# Shaping a minibinder against the antitoxin HicB

Target, the antitoxin HicB from Microbacteriaceae (possibly a single domain): MIERKTYHATARRDGRWWLVTVEDPDTVGQARHLSEVEEVAREVIGLWFDIDPDTVDVDVAVEIPESARAAWDEAVTLEDRARRDEATAAALRRAAVQALRAEGLTMKDTGRILGLSPQRVHQLAQRRDGGPEALPERASA

Starting binder, 64 residues: QDDDELTDDDIDLIEEQLAQRGFTPRFIRAFIRRFKRNGMARDDVERYLARLFKPYARRAARDR

Structure prediction before any mutation:
């Protein structure tokens, strides 16, 4: 009689292999590639109960060293932060160009001050939809 | 139908068979520990290993 429960296995790196551990039933397997760990889990569970592995439902959790997971997560966080910082820097560059232009500086002089080509100054001086924060532009005082 | 426990010689033979098949030392230790924990008799272990070493077991899964 085939049971309709989902079994749980854990895969851990073991040299060039993956050790597949199942606690219920209490058995183990060995996979050459990570892509094979689910198949191996089914096979060792099926072997334990003498049933067709294709009838076995299993969830495999992959364990990696905490240091590796932490490093990967930090890298993803830093990449996200870098993208946001690049967007912020782009907005601030546009705002700086626009402020100098509002003060009456030419595109050439604005570029000389900021280290930009006149073509780049022209690109940044154009307003984009949803432009950034308002620039001081009224010289009433 | 003897109720034989795994002897140290039995364990050595099992470990050698697994190593010859390319299983890692960590796998072999985990496998032996689970046999002992489950109280498997020698005949049960031999039957289990025979099925584990059969490539056909993987292919038979398709044929059901």
């Amino acid at each position: 009689m085939i049971e309709r429960k989902t079994y749980h296995a854990t895969a851990r790196r073991d040299g060039r292999w993956w050790l597949v551990t199942v606690e219920d039933p209490d058995t183990v397997g060995q996979a050459r590639h990570l892509s094979e760990v689910e198949e191996v889990a089914r096979e060792v569970i099926g072997l334990w109960f003498d049933i067709d592995p294709d009838t076995v439902d299993v969830d495999v959790a992959v364990e990696i060293p905490e240091s590796a997971r932490a490093a990967w997560d930090e890298a993803v966080t830093l990449e996200d932060r870098a993208r946001r910082d690049e967007a912020t820097a782009a907005a601030l560059r546009r705002a700086a160009v626009q402020a100098l232009r509002a003060e009456g500086l030419t595109m050439k002089d604005t570029g000389r001050i900021l280290g930009l080509s006149p073509q780049r100054v022209h690109q940044l001086a154009q307003r984009r939809d949803g432009g950034p924060e308002a620039l001081p532009e009224r010289a009433s005082a | 139908q003897d109720d034989d426990e795994l002897t140290d010689d039995d364990i050595d033979l099992i470990e050698e068979q697994l190593a010859q098949r390319g299983f890692t030392p960590r796998f072999i230790r985990a496998f032996i520990r689970r046999f002992k924990r489950n109280g498997m008799a020698r005949d049960d272990v031999e039957r289990y290993l025979a099925r584990l070493f059969k490539p056909y077991a993987r292919r038979a899964a398709r044929d059901r």

In the starting model, the binder's second helix and the loop before it lay across the target strands carrying D14, W17, L19 and T27 to Q30, and reached target D26 in an adjoining loop. The third helix met target L47 and W48, on a helix, and D50 just beyond. All structures and binding effects described here were computed rather than measured. Each variant was built from, and compared with, the best design so far, called the reference.

## The second helix and the margins of the interface

The first variant changed F to I at position 23 and R to W at position 58. The predicted outcome was a loss of binding. Binder F23, in the loop, had rested against target Q30, while R58, in the third helix, had no lasting partner. The variant could not be placed reliably on the target, and the effects of the two changes could not be separated.

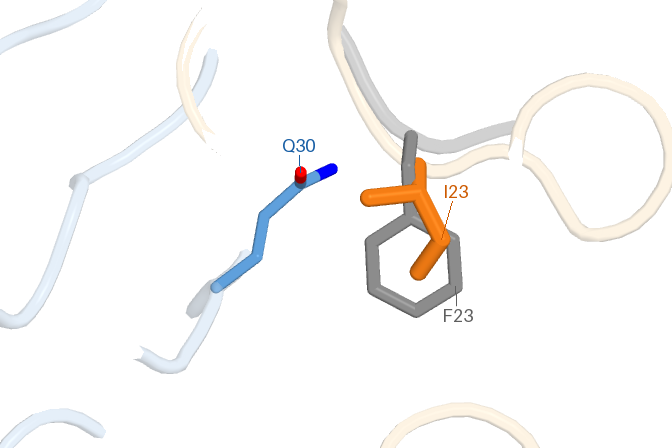
F to I at position 23 beside target Q30, with the variant overlaid on the reference pose, the old side chain gray, the new one orange and target residues blue. Throughout, dashed lines are the polar contacts of just the one model drawn; the text counts only contacts that most of the models share.

Carrying R to K at position 26 and A to F at position 30, the binder formed a weaker predicted interaction than the reference. In the second helix, R26 had lain against target D14 and L19, close to the like charge of target R12, and A30 had grazed target V28. Lysine kept the positive charge and phenylalanine added bulk, but no dependable pose emerged to show whether either mattered.

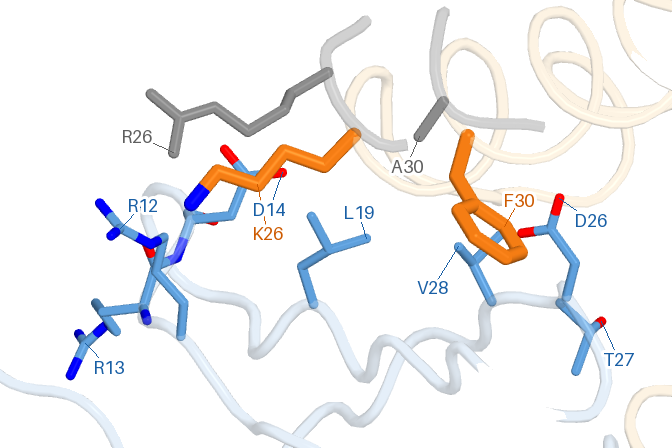
R to K at position 26 and A to F at position 30, overlaid on the reference pose near target R12, D14, L19 and V28.

Changing R to K at position 34 and L to V at position 52 decreased the predicted affinity. Binder R34 had stretched along target D26, T27 and V28, forming a salt bridge with the aspartate, while binder L52 touched target L47. Both replacements preserved chemical character but shortened the side chain. Lost reach may have been responsible, although the variant's placement was uncertain.

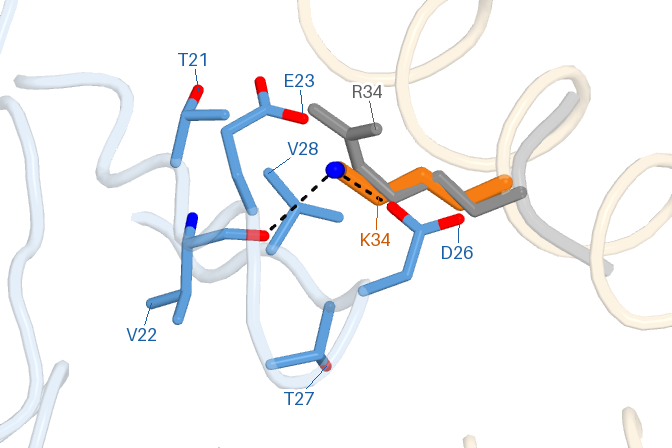
R to K at position 34, with target D26, T27, V28 and their neighbors.

Modeling suggested that R to M at position 21, together with D to S at position 63, loosened binding. Neither R21 in the first helix nor D63 in the third had held a steady contact, and the variant had no reliable pose. The contacts did not explain this result.

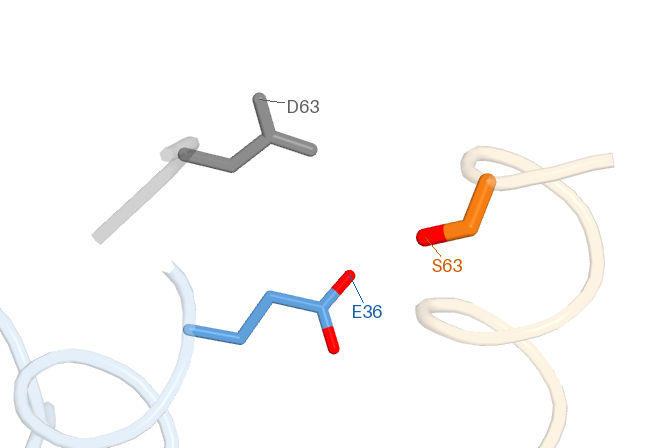
D to S at position 63, overlaid on the reference pose near target E36.

R to S at position 26, made alone, gave a far better predicted binder. The small serine donated or accepted a hydrogen bond at target D14 and placed no positive charge beside target R12. Relief of that repulsion, which the earlier lysine could not have offered, probably contributed. Elsewhere, binder A30 settled against target V28, binder R51 hydrogen-bonded to the backbone of target L47, and binder R62 formed a salt bridge with target E36. This variant became the reference.

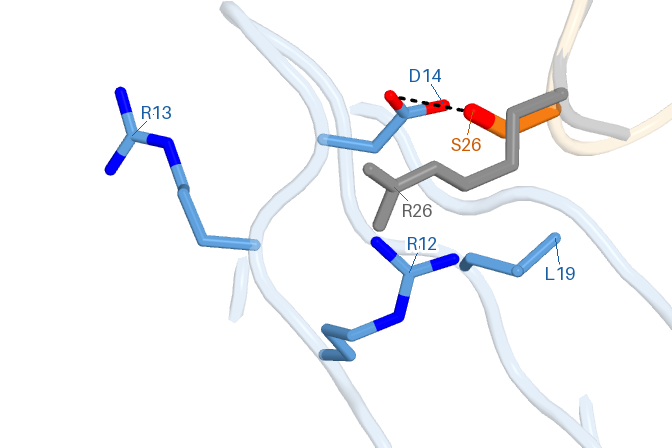
R to S at position 26, with target R12, R13, D14 and L19.

## The contact faces of the second and third helices

For R to M at position 51, the predicted outcome was a large loss. From the third helix, the arginine had packed against target L47, hydrogen-bonded to its backbone and paired with target D50. Methionine kept only the packing, and binder A30 also lost its contact with target V28. A long nonpolar side chain apparently could not substitute for the charged tip.

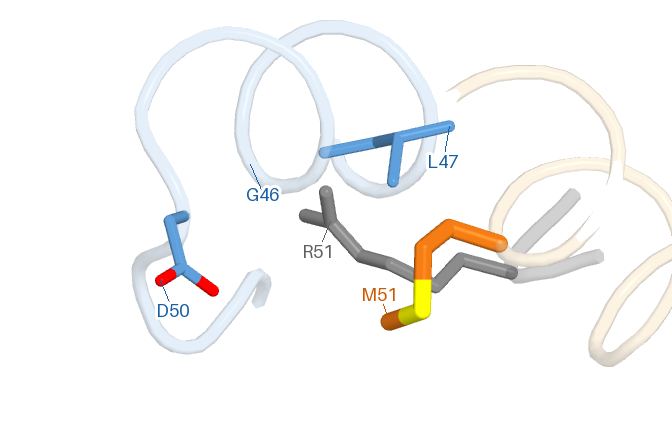
R to M at position 51, with target G46, L47 and D50.

With F to N at position 31, the modeled interaction was weaker than that of the reference. The phenylalanine, in the second helix, had covered target V28, which asparagine scarcely reached. A small polar amide was probably a poor partner for the hydrocarbon surface of valine. A distant hydrogen bond between binder D63 and target H33 also disappeared.

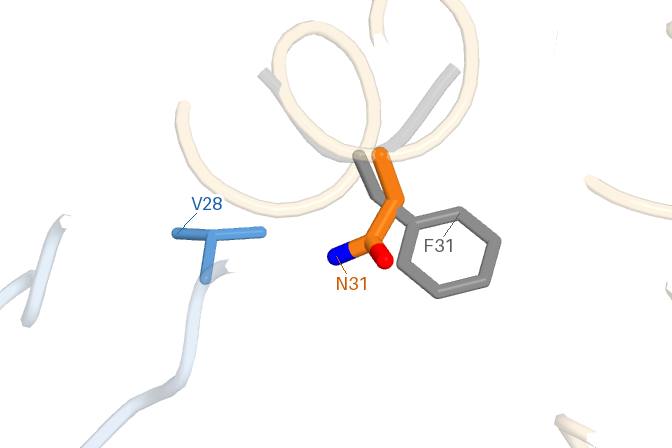
F to N at position 31, with target V28.

Changing Y to A at position 56 lowered the computed affinity. The tyrosine had reached from the third helix to target W17, whereas alanine found no consistent partner. Salt bridges from binder R59 to target E43, and from binder R62 to target E36 and E39, were lost too. The aromatic ring may therefore have helped position this end of the helix.

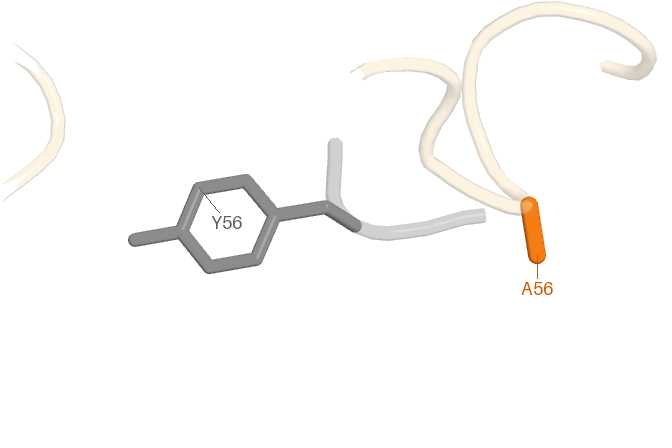
Y to A at position 56, with the reference binder overlaid on the variant's pose and no target residue near enough to draw.

The modeled complex suggested that S to T at position 26, with A to E at position 30, tightened binding. Threonine retained the hydrogen bond to target D14 and, larger by a methyl group, also packed against it. Glutamate touched target V28 as alanine had, and binder R34 gained a hydrogen bond to the backbone of target V22. Neither change was tested alone, and both passed into the new reference.

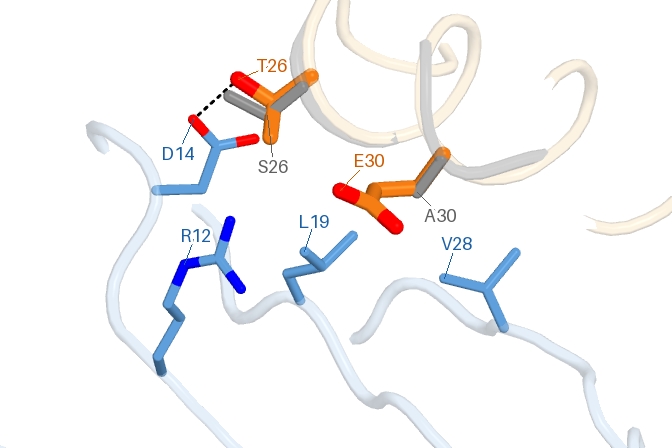
S to T at position 26 and A to E at position 30, with target R12, D14, L19 and V28.

## Around target Q30

Relative to this reference, F to L at position 27 and N to S at position 38 made a far poorer predicted binder. Binder F27 had spread over target L19, V28, G29 and Q30. Binder N38 had hydrogen-bonded to target D26 and touched target W48. Leucine lacks a broad, flat ring and serine has less reach than asparagine, so either could have contributed. The model gave no trustworthy arrangement for the variant.

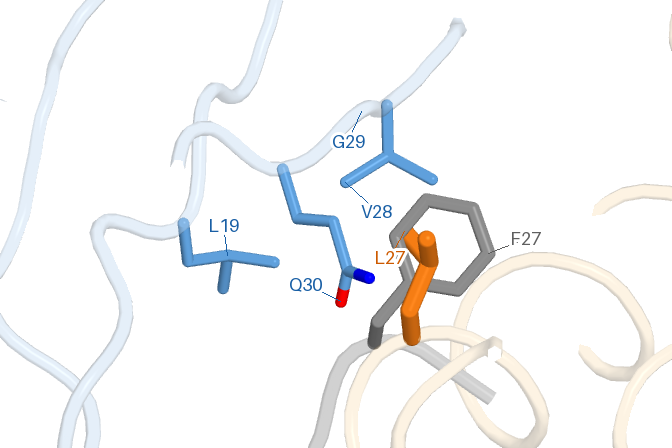
F to L at position 27, with target L19, V28, G29 and Q30.

The computed outcome of T to H at position 24 and R to Q at position 59 was a large loss. In the binder's loop, T24 had hydrogen-bonded to target D14 and Q30 while nestling against target W17. Binder R59 had touched target V40 and formed a salt bridge with target E43. Histidine may have been too bulky, and glutamine removed a complementary charge, but without a reliable pose both explanations remained tentative.

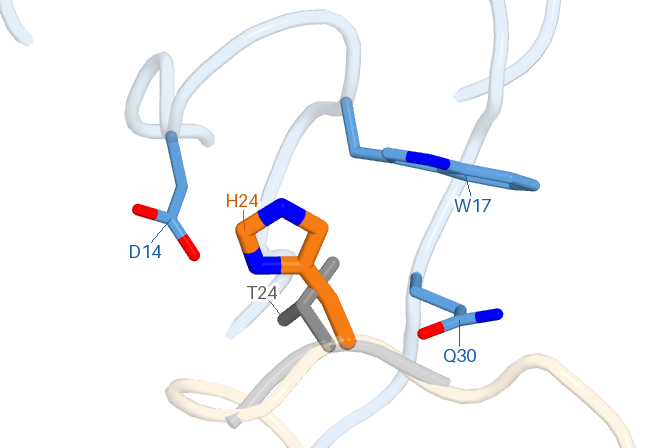
T to H at position 24, with target D14, W17 and Q30.

Carrying only F to L at position 23, the binder formed a much weaker predicted interaction. Leucine still lay against target Q30, so the local contact did not account for the loss. Farther away, binder M40 replaced F35 against target W48, binder R51 lost its hydrogen bond to the target backbone, and binder Y56 left target W17. The ring may have helped set the binder's overall seating, consistent with the earlier loss in the variant containing isoleucine here.

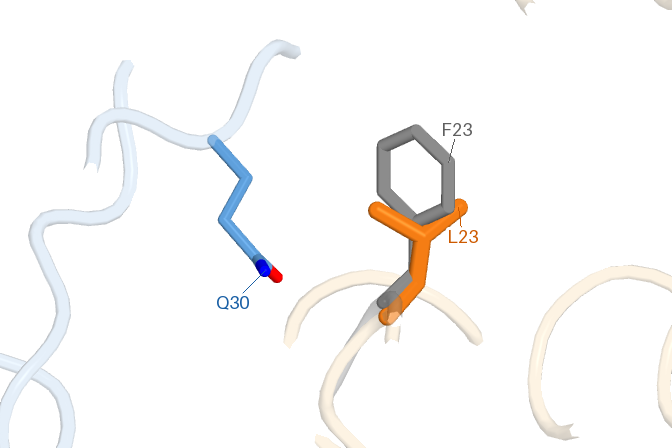
F to L at position 23, with target Q30.

## Around target L47

Changing Y to M at position 48 sharply decreased the predicted affinity. This third-helix tyrosine had linked two parts of the target, hydrogen-bonding to T27 on a strand while packing against L47 and W48 on the helix. Methionine, lacking both ring and hydroxyl, only brushed target L47, which probably explained much of the loss. Again, binder M40 replaced F35 at target W48, and binder R51 lost its hydrogen bond to the target backbone.

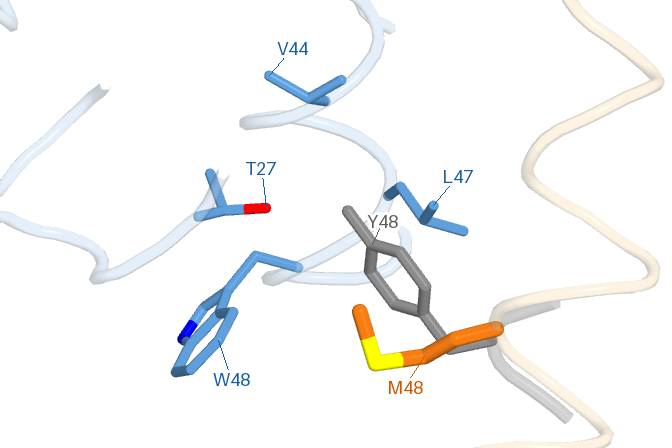
Y to M at position 48, with target T27, V44, L47 and W48.

In the model, R to L at position 34 and L to I at position 52 greatly loosened binding. Binder L34 still touched target D26 and T27, but supplied neither the salt bridge nor the hydrogen bond to the backbone of target V22. Binder I52 maintained contact with target L47. Binder G22 lost its hydrogen bond to target Q30, and binder F35 and Y48 left target W48. New contacts, including a salt bridge from binder R47 to target D50, did not compensate. Removing the arginine seemed the likelier cause, though it was not isolated.

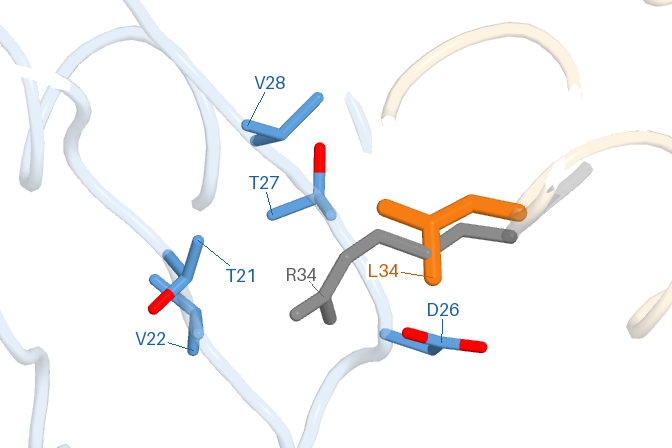
R to L at position 34, with target T21, V22, D26, T27 and V28.

L to A at position 52 and D to I at position 63 made a poorer predicted binder. Alanine still touched target L47, and isoleucine removed a negative charge near target E36 without finding a partner. However, binder Y48 lost its contacts with target T27 and W48, and binder R51 its hydrogen bond to target L47, although binder M40 gained contact with target W48. The leucine's bulk may have supported its neighbors on the helix.

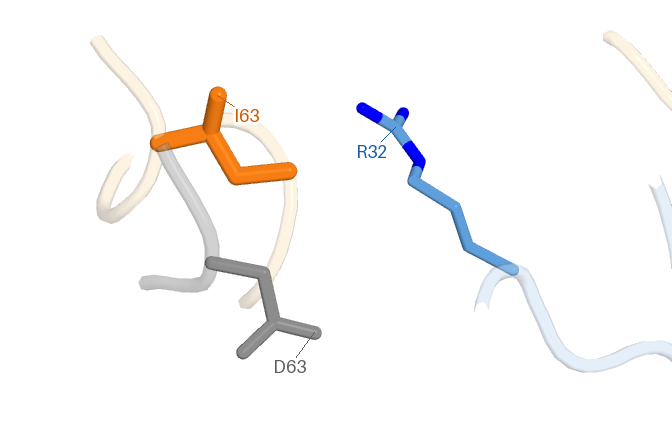
D to I at position 63 near target R32, with the reference binder overlaid on the variant's pose.

For P to L at position 55 and A to Q at position 60, the predicted outcome was a gain. Proline had only skimmed target E43, whereas leucine packed against both that residue and target L47. Binder position 60 had no steady contact before or after. Binder Y56 moved from target W17 to Q30, hydrogen-bonding to its backbone, and binder M40 replaced N38 against target W48. Leucine plausibly added nonpolar contact and suited the third helix better than proline, but its contribution was not separated from that of glutamine. Both changes were kept.

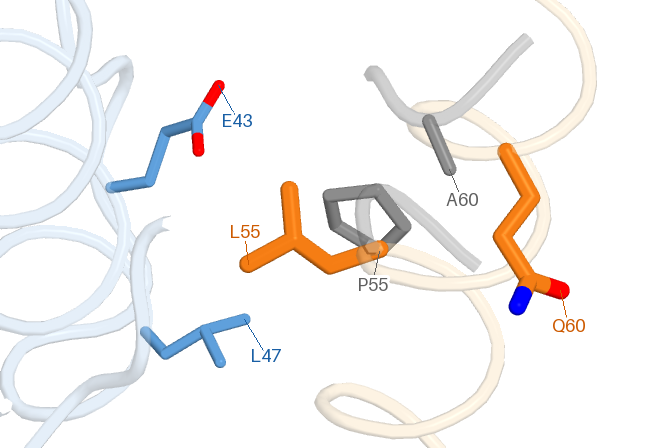
P to L at position 55 and A to Q at position 60, with target E43 and L47.

## The interface as a whole

That last variant was the best overall. It differed from the start by T26, E30, L55 and Q60, had a confidently modeled interface, and was predicted to bind far better.

Final binder: QDDDELTDDDIDLIEEQLAQRGFTPTFIREFIRRFKRNGMARDDVERYLARLFKLYARRQARDR

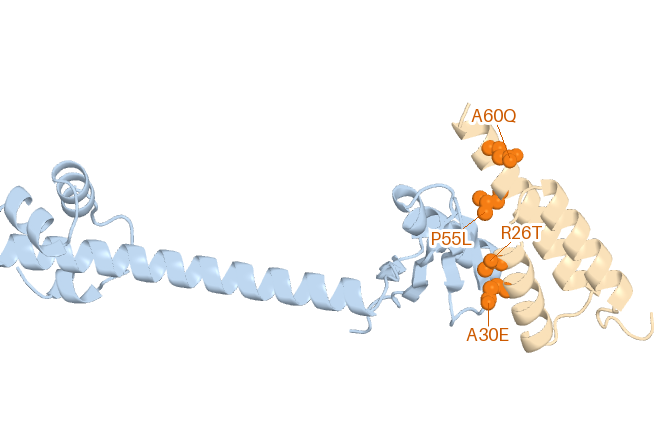
The final complex, with the target pale blue, the binder pale orange and the side chains that differ from the start shown as orange spheres.

Against the target's strands, the predictions favored a small hydroxyl-bearing residue at binder position 26, able to hydrogen-bond to target D14, and phenylalanines at binder positions 23 and 31. Paired changes also supported keeping binder T24, F27 and R34, though less directly.

Against the target's helix, they favored tyrosine at binder position 48 and arginine at 51, each combining packing with polar bonds, with tyrosine at 56 reaching back to the strands. The best design also placed leucines 52 and 55 against target L47, and binder R59 and R62 toward the acidic patch of target E36, E39 and E43.

The predictions disfavored a positive charge beside target R12, nonpolar replacements for the arginines paired with target D26 and D50, and the removal of aromatic rings from the interface, even when the substitute was itself hydrophobic.